A nanobody against a cyanobacterial DUF4178 protein

The target was a DUF4178 domain-containing protein from Cyanophyceae, possibly a single domain of it. Its binding site combined a tyrosine-bearing helix, neighboring strands and acidic loops. All structures and binding outcomes reported here were predicted, not measured.

Target sequence: MHLFIFIQINAFTSFLQSDKNMVLEQKRGIESIDLNQTFVFVKAPIETVASAFVRVRQAERWEQDVYDREIVTTGQGFIVFQFQEQTWTSIYNFGFVPGCTPLDKKDTQTLSSLLQTRTVYYRVSDTGGYIGYELYENGNFIETLDFEEDISFYFQSQNRQLQREDMGSVYGFIYDFMVEQDIYIPAIRRVENQQGYVRLLGPELENLERSDFERIDYLTLG

Starting nanobody sequence: EVQLVESGGGLVQAGDSLRLSCTASGRSLGTEIVAWFRQAPGKEREFVSVIHQLAGSIDYADSVRGRFSISADSAKNTVYLQMNSLKPEDTAVYYCAVGETPRKALRRQPEKYNHWGQGTQVTVSS

Folding the sequences together gives this model.
Amino acid sequence: MHLFIFIQINAFTSFLQSDKNMVLEQKRGIESIDLNQTFVFVKAPIETVASAFVRVRQAERWEQDVYDREIVTTGQGFIVFQFQEQTWTSIYNFGFVPGCTPLDKKDTQTLSSLLQTRTVYYRVSDTGGYIGYELYENGNFIETLDFEEDISFYFQSQNRQLQREDMGSVYGFIYDFMVEQDIYIPAIRRVENQQGYVRLLGPELENLERSDFERIDYLTLG
Amino acid sequence: EVQLVESGGGLVQAGDSLRLSCTASGRSLGTEIVAWFRQAPGKEREFVSVIHQLAGSIDYADSVRGRFSISADSAKNTVYLQMNSLKPEDTAVYYCAVGETPRKALRRQPEKYNHWGQGTQVTVSS
């Protein structure tokens, strides 16, 4: 992107664009793998993604465009959000309800088909010992890497064939994949000492502000 | 093909400091789990410290906590081990290693690391 050069207005405009570019450059790839997280990324505006996902999961409650507020939940829910200046919308799974399916590859493929766009499933577990992703486009499977330590390594792609020895470390490969897609994966953590509370920005993410997001929605299942 | 080269070892007196370096070629250390291990004569290789830069994760063995500090310089593709208040018990060959275990609790285990440097000798005299 070219920096715009104008006489006096350019100084102010350049400062604002430079500030946004610094934020985007600092927020790339995967923030942490020392946790348990599942995301679905959808290359579409948040309004479209949230509406589609409400239908896919038959959400009981949909809070649109929320601000810096904690959500108290006793059921399974999802945070849907989009960062400023980014084309991907993220879906994050919080809470637990016995018998309810967490975010999965079926959600990811269904959204890709419904919205005719690119979607990515991502999961990491530092207790279960796995990390992986799966890419869909227009409802079609494109690529997956699935690593479960001491169990399996699996890579399949419609667009490229790679040998294990050509891929480097699993974490490094997945990190590079997310960077190539322009996907940033934040580390979302529960608020300590309060059961059922979820805060989008925890102490480990103090460099994220509500102003970094275009929009944040909460979806809750019954 | 990752290659790891340690440097900075030497002979020092108790109470001195040393800084070890681990420089990689063929792969960026910024996205790797990078650890220091050491092996004293007649003993098994033991964990010293580990860093995972992008996760912001650092751990130390209890025997070195407060005295040793691990850090990284991504521009130089190098991980450092600053060793202060050295004791004769710190005498060992120090190895850097890279691994990829998603299980944070297992990062102290040498079998979870698949590439190793050749080692650098640290000798601490009384």

In the starting model, the binder's CDR3 loop placed P102 against target G129, F147 and E149, amid salt bridges to target D34, E149, D150 and R164. CDR1 and CDR2 met the helix carrying target Y171 and Y175. Each design was made from the baseline, the best sequence up to that point.

Design 1. R27H/T31V/P102H rendered the binder far less sticky toward the target in the prediction. Binder R27 and T31 had rested on target G168 and G172, and P102 on the patch around target F147. No reliable pose emerged, so the loss could not be traced to any one replacement.

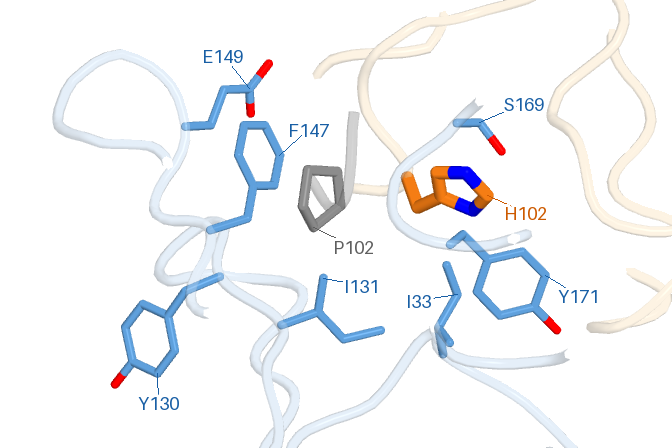
P102H overlaid on the baseline pose near target F147, E149 and Y171, with the old side chain gray, the new one orange and target residues blue. Dashes in these pictures mark polar contacts in a single prediction; only those that persist from model to model count as bonds in the text.

Design 2. For E32D/K104A, the interface was predicted to bind far worse. Binder E32 had hydrogen-bonded to target S169, and binder K104 had leaned on target D34. Both shorter side chains may have fallen out of reach, although the new arrangement was too uncertain to confirm this.

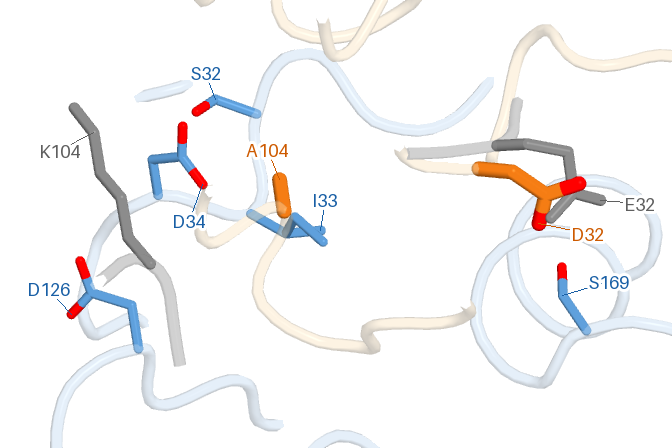
K104A and E32D overlaid on the baseline pose, with target D34, D126 and S169.

Design 3. Relative to the baseline, L54I/A55Y/T101N made a much poorer predicted binder. Binder L54 had contacted target Y175, and binder T101 had hydrogen-bonded to target E149. Binder A55 had only grazed the target's E31–D34 loop, where a tyrosine might have been crowded, but the variant could not be placed with confidence.

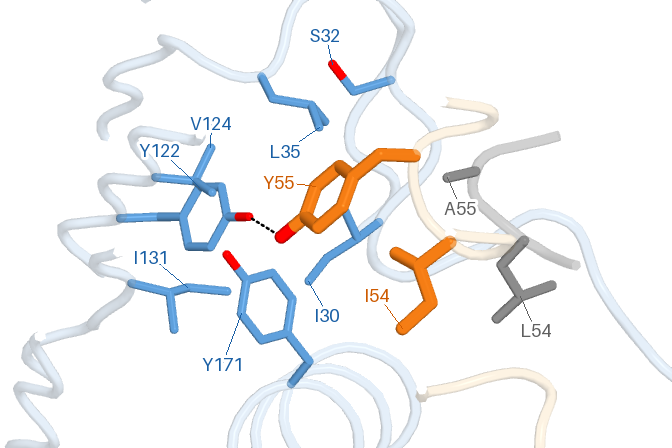
A55Y and L54I, with target I30, S32, L35 and Y171.

Design 4. With L54G/E100D/P102N in place, computed binding was far weaker. Binder E100 had formed a salt bridge with target R164 and a hydrogen bond to the backbone of target V170. Shortening it while removing nonpolar side chains plausibly cost both charge pairing and packing. The resulting geometry was unresolved.

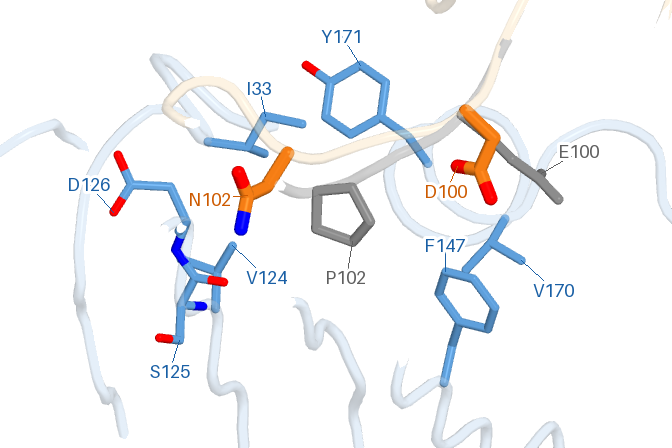
P102N and E100D overlaid on the baseline pose, with target F147, V170 and Y171.

Design 5. L54I/S57R/R103Q was expected to lower affinity sharply. Binder R103 had paired with target E149 and D150, salt bridges that neutral glutamine cannot form. The other replacements altered residues touching target Y175 and D34, and without a dependable pose the causes remained inseparable.

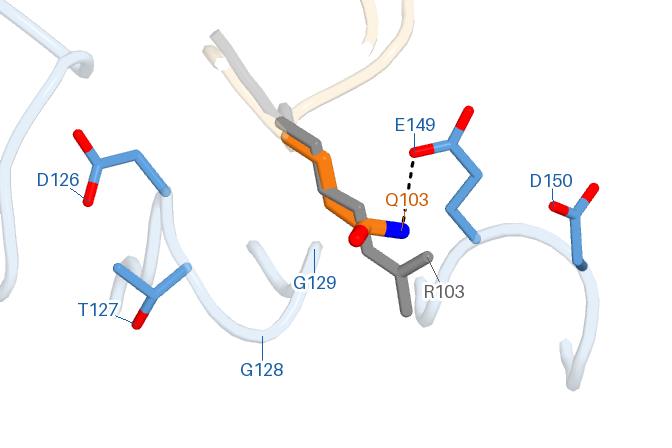
R103Q, with target G129, E149 and D150.

Design 6. With E100F/P102K/R103F, the binder's modelled hold on the target loosened greatly. Phenylalanines removed the charges that had complemented target R164, E149 and D150, while lysine brought a charge to the position beside target F147. This probably mismatched CDR3 to the site, though no trustworthy complex was obtained.

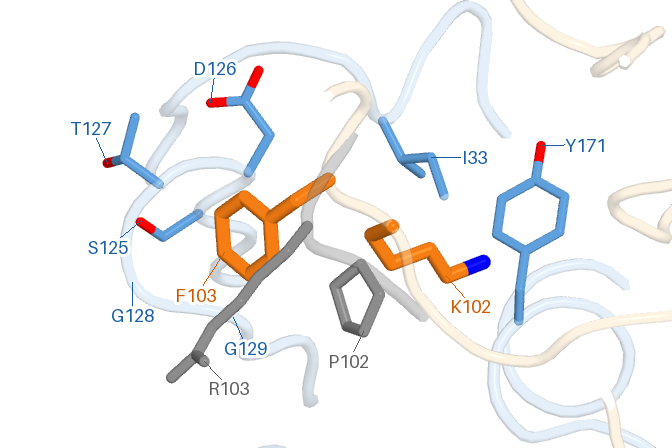
R103F and P102K overlaid on the baseline pose, with target D126, G129 and Y171.

Design 7. R27D/L54G/L106M left the binder with far less predicted attraction to the target. Glycine removed the side chain that had met target Y175, and aspartate reversed the charge beside target G168. Binder L106 had made no lasting contact. The variant's placement was uncertain.

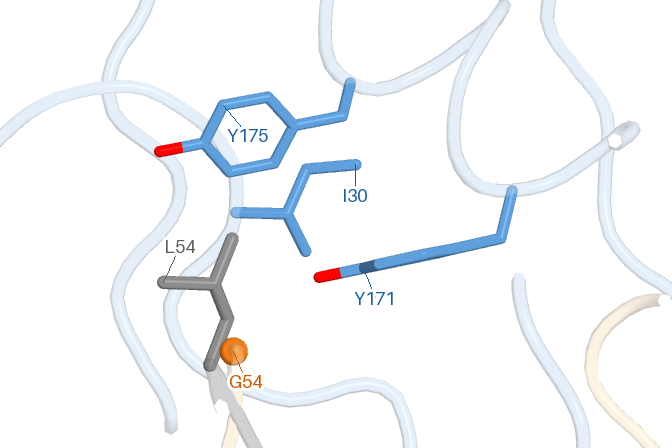
L54G overlaid on the baseline pose, with target I30, Y171 and Y175.

Design 8. The L54V/S57W/R107Y interface was computed to bind much worse. Target D34 had accepted a hydrogen bond from binder S57 and a salt bridge from binder R107. Bulky aromatics may have suited this acid poorly, and valine offered less reach toward target Y175, but no convincing pose supported either reading.

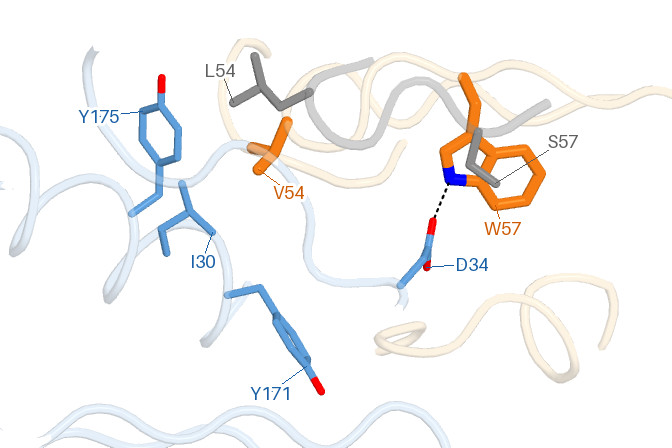
L54V and S57W, with target I30, D34, Y171 and Y175.

Design 9. Compared with the baseline, L54M/T101I/R103K gave a poorer predicted binder. Binder M54 spread across target I33, Y171 and Y175. However, binder I101 lacked the hydroxyl to hydrogen-bond with target E149, and binder K103 made a backbone hydrogen bond to that residue but lost the salt bridges to it and target D150. Binder K112 also lost its bridge to target E149. These polar losses apparently outweighed the added packing.

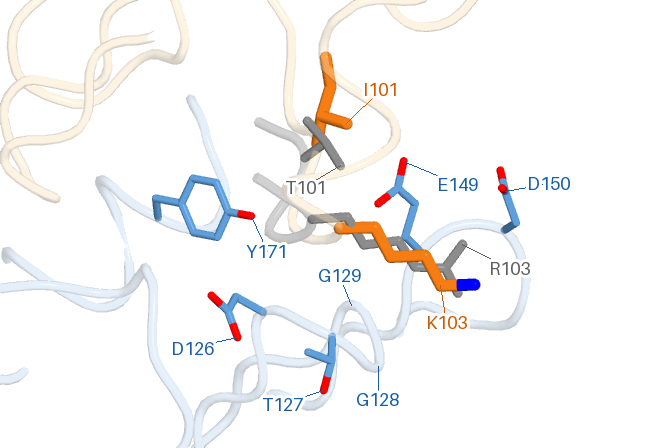
R103K and T101I, with target G128, G129, E149, D150 and Y171.

Design 10. With R27A/L54N/P102S, predicted binding was far weaker than for the baseline. Side chains that had lain against target G168, Y175 and F147 became smaller or more polar, which likely reduced packing. The model did not settle on a credible orientation.

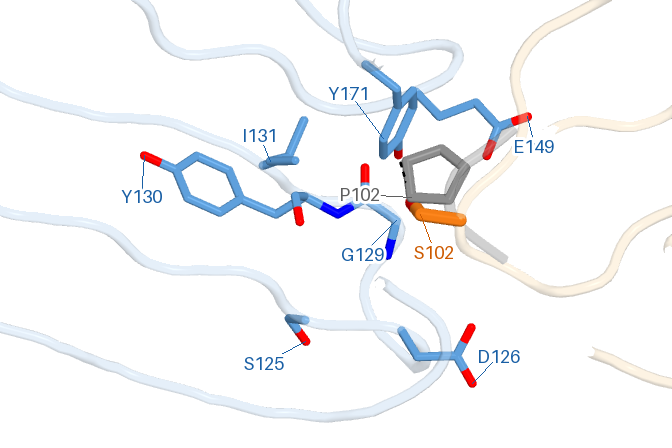
P102S, with target G129, Y130, E149 and Y171.

Design 11. In silico, H52F/L54M/P102V raised affinity, and it became the baseline. Binder V102 kept contact with target G129 and F147, added Y130, and made backbone hydrogen bonds to target E149 and Y171. Unlike proline, valine has a backbone NH to donate, which may have helped. Binder F52 exchanged target I33 for L35 while retaining Y171, and binder M54 moved from target Y175 to I30 and Y171. The binder's own I33 also reached target Y171, whereas binder S57, K104 and R107 released target D34. No replacement was tested alone, so the gain belonged to the set.

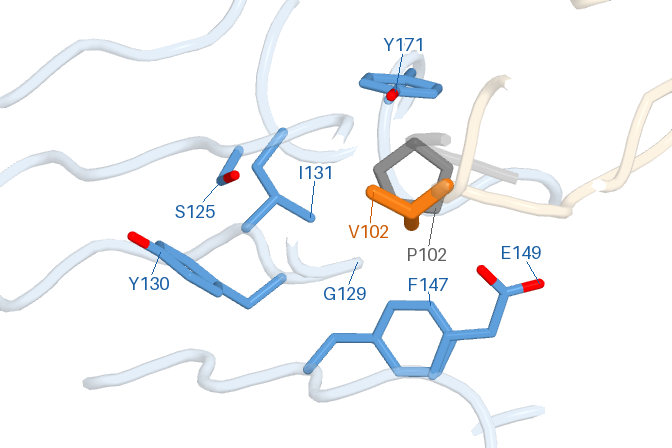
P102V, with target G129, Y130, F147, E149 and Y171.

Design 12. With R27T/M54I/V102W, the computed grip on the target slackened greatly. Binder W102 kept the backbone hydrogen bonds and extended to target I33 and I131. Yet binder T27 left target G168, and binder I54 traded target I30 and Y171 for Y175. Binder T31, E32 and F52 lost target Y175, S169 and L35, respectively. The large indole may have gained its contacts at the expense of the other loops.

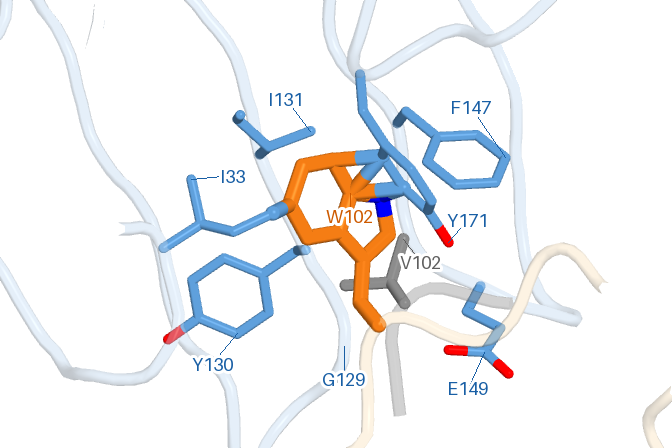
V102W, with target I33, I131, F147, E149 and Y171.

Design 13. T31R/E100Y/L106I made the modelled binder less adherent to the target. Binder R31 gained a salt bridge to target D176, but binder Y100 gave up the one to target R164, and binder I106 stayed peripheral. The pose shifted, separating binder E32, F52 and M54 from target S169, L35 and I30, respectively. The new charge pair seemingly did not compensate.

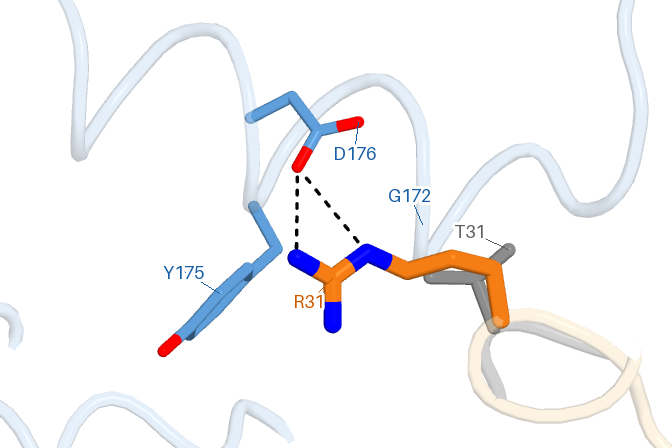
T31R, with the old binder overlaid on the new pose beside target G172, Y175 and D176.

Design 14. For R27N/E32S/R107I, the predicted interface bound far worse. Binder R27 had touched target G168 and binder E32 had hydrogen-bonded to target S169, while binder R107 had only brushed the surface. Loss of the CDR1 contacts was therefore a plausible cause, although the new pose was unreliable.

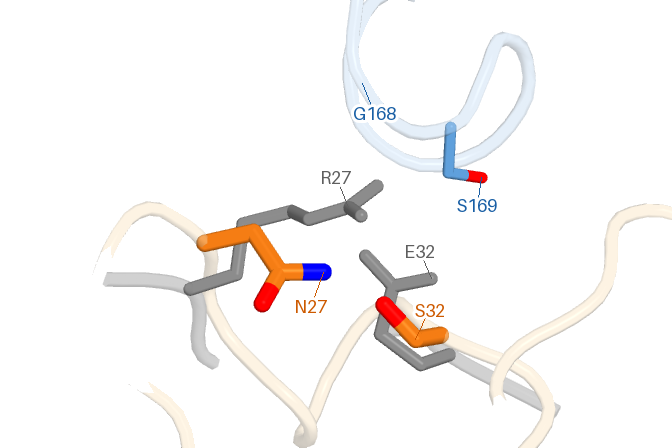
R27N and E32S, with target G168 and S169.

Design 15. Against the baseline, T101S/K104R/E111K produced a better predicted binder and was carried forward. Binder S101 preserved the hydrogen bond to target E149 and added a backbone one to target Y171. Binder R104 kept the backbone pairing with target D126 and gained a salt bridge to it, perhaps through arginine's longer reach. Binder R107 regained its bridge to target D34. Binder K111 made no persistent contact, leaving its contribution unexplained.

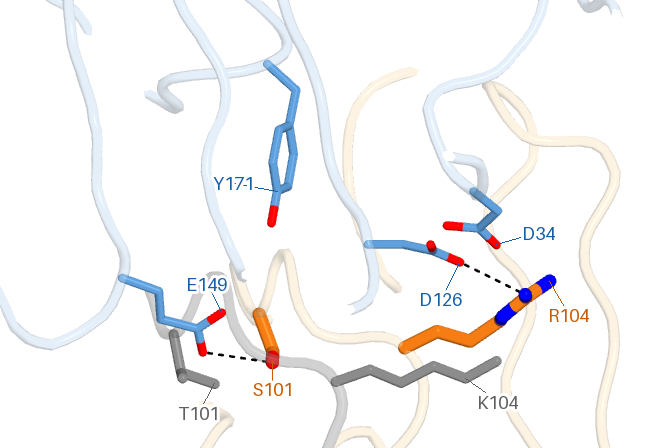
K104R and T101S, with target D34, D126, E149 and Y171.

Design 16. With S28K/G30Y in place, computed binding was stronger, and both replacements were kept. Neither position had engaged the target steadily. Binder Y30 now lay against target Y175, while binder K28 remained free. The pose shifted, returning binder F52 and A55 to target L35 at the cost of contacts with target I33 and D34. Aromatic packing was a likely contributor, though it was not isolated.

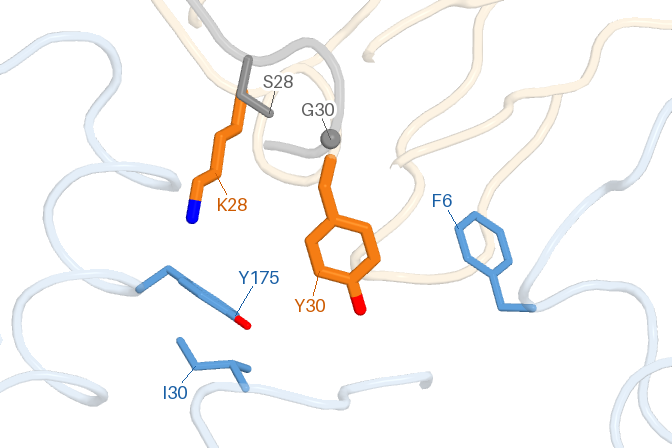
G30Y and S28K, with target F6, I30 and Y175.

Design 16 was the best overall and was predicted to bind far better than the start. It carried S28K/G30Y/H52F/L54M/T101S/P102V/K104R/E111K.

Final sequence: EVQLVESGGGLVQAGDSLRLSCTASGRKLYTEIVAWFRQAPGKEREFVSVIFQMAGSIDYADSVRGRFSISADSAKNTVYLQMNSLKPEDTAVYYCAVGESVRRALRRQPKKYNHWGQGTQVTVSS

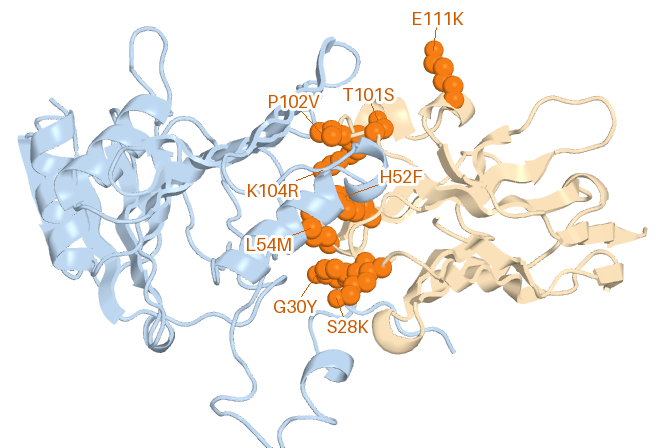
The final complex, with the target pale blue, the binder pale orange and side chains differing from the start as orange spheres.

The predictions favored a binder that covered target Y171, Y175, I30 and L35 with aromatic or nonpolar side chains, supplied here by binder Y30, I33, F52 and M54. At binder position 102, they favored a compact nonpolar residue beside target F147, with its backbone free to hydrogen-bond. Around this core they preferred matched polar partners on the binder: glutamates at 32 and 100 for target S169 and R164, a small hydroxyl at 101 and arginine at 103 for target E149, arginine at 104 for target D126, and lysine at 112 for target E149 and D150.

They disfavored polar or bulky residues at binder position 102, small, polar or beta-branched residues at 54, and replacement of binder E32, E100 or R103. Because every design combined replacements, these preferences remained inferences about the individual positions.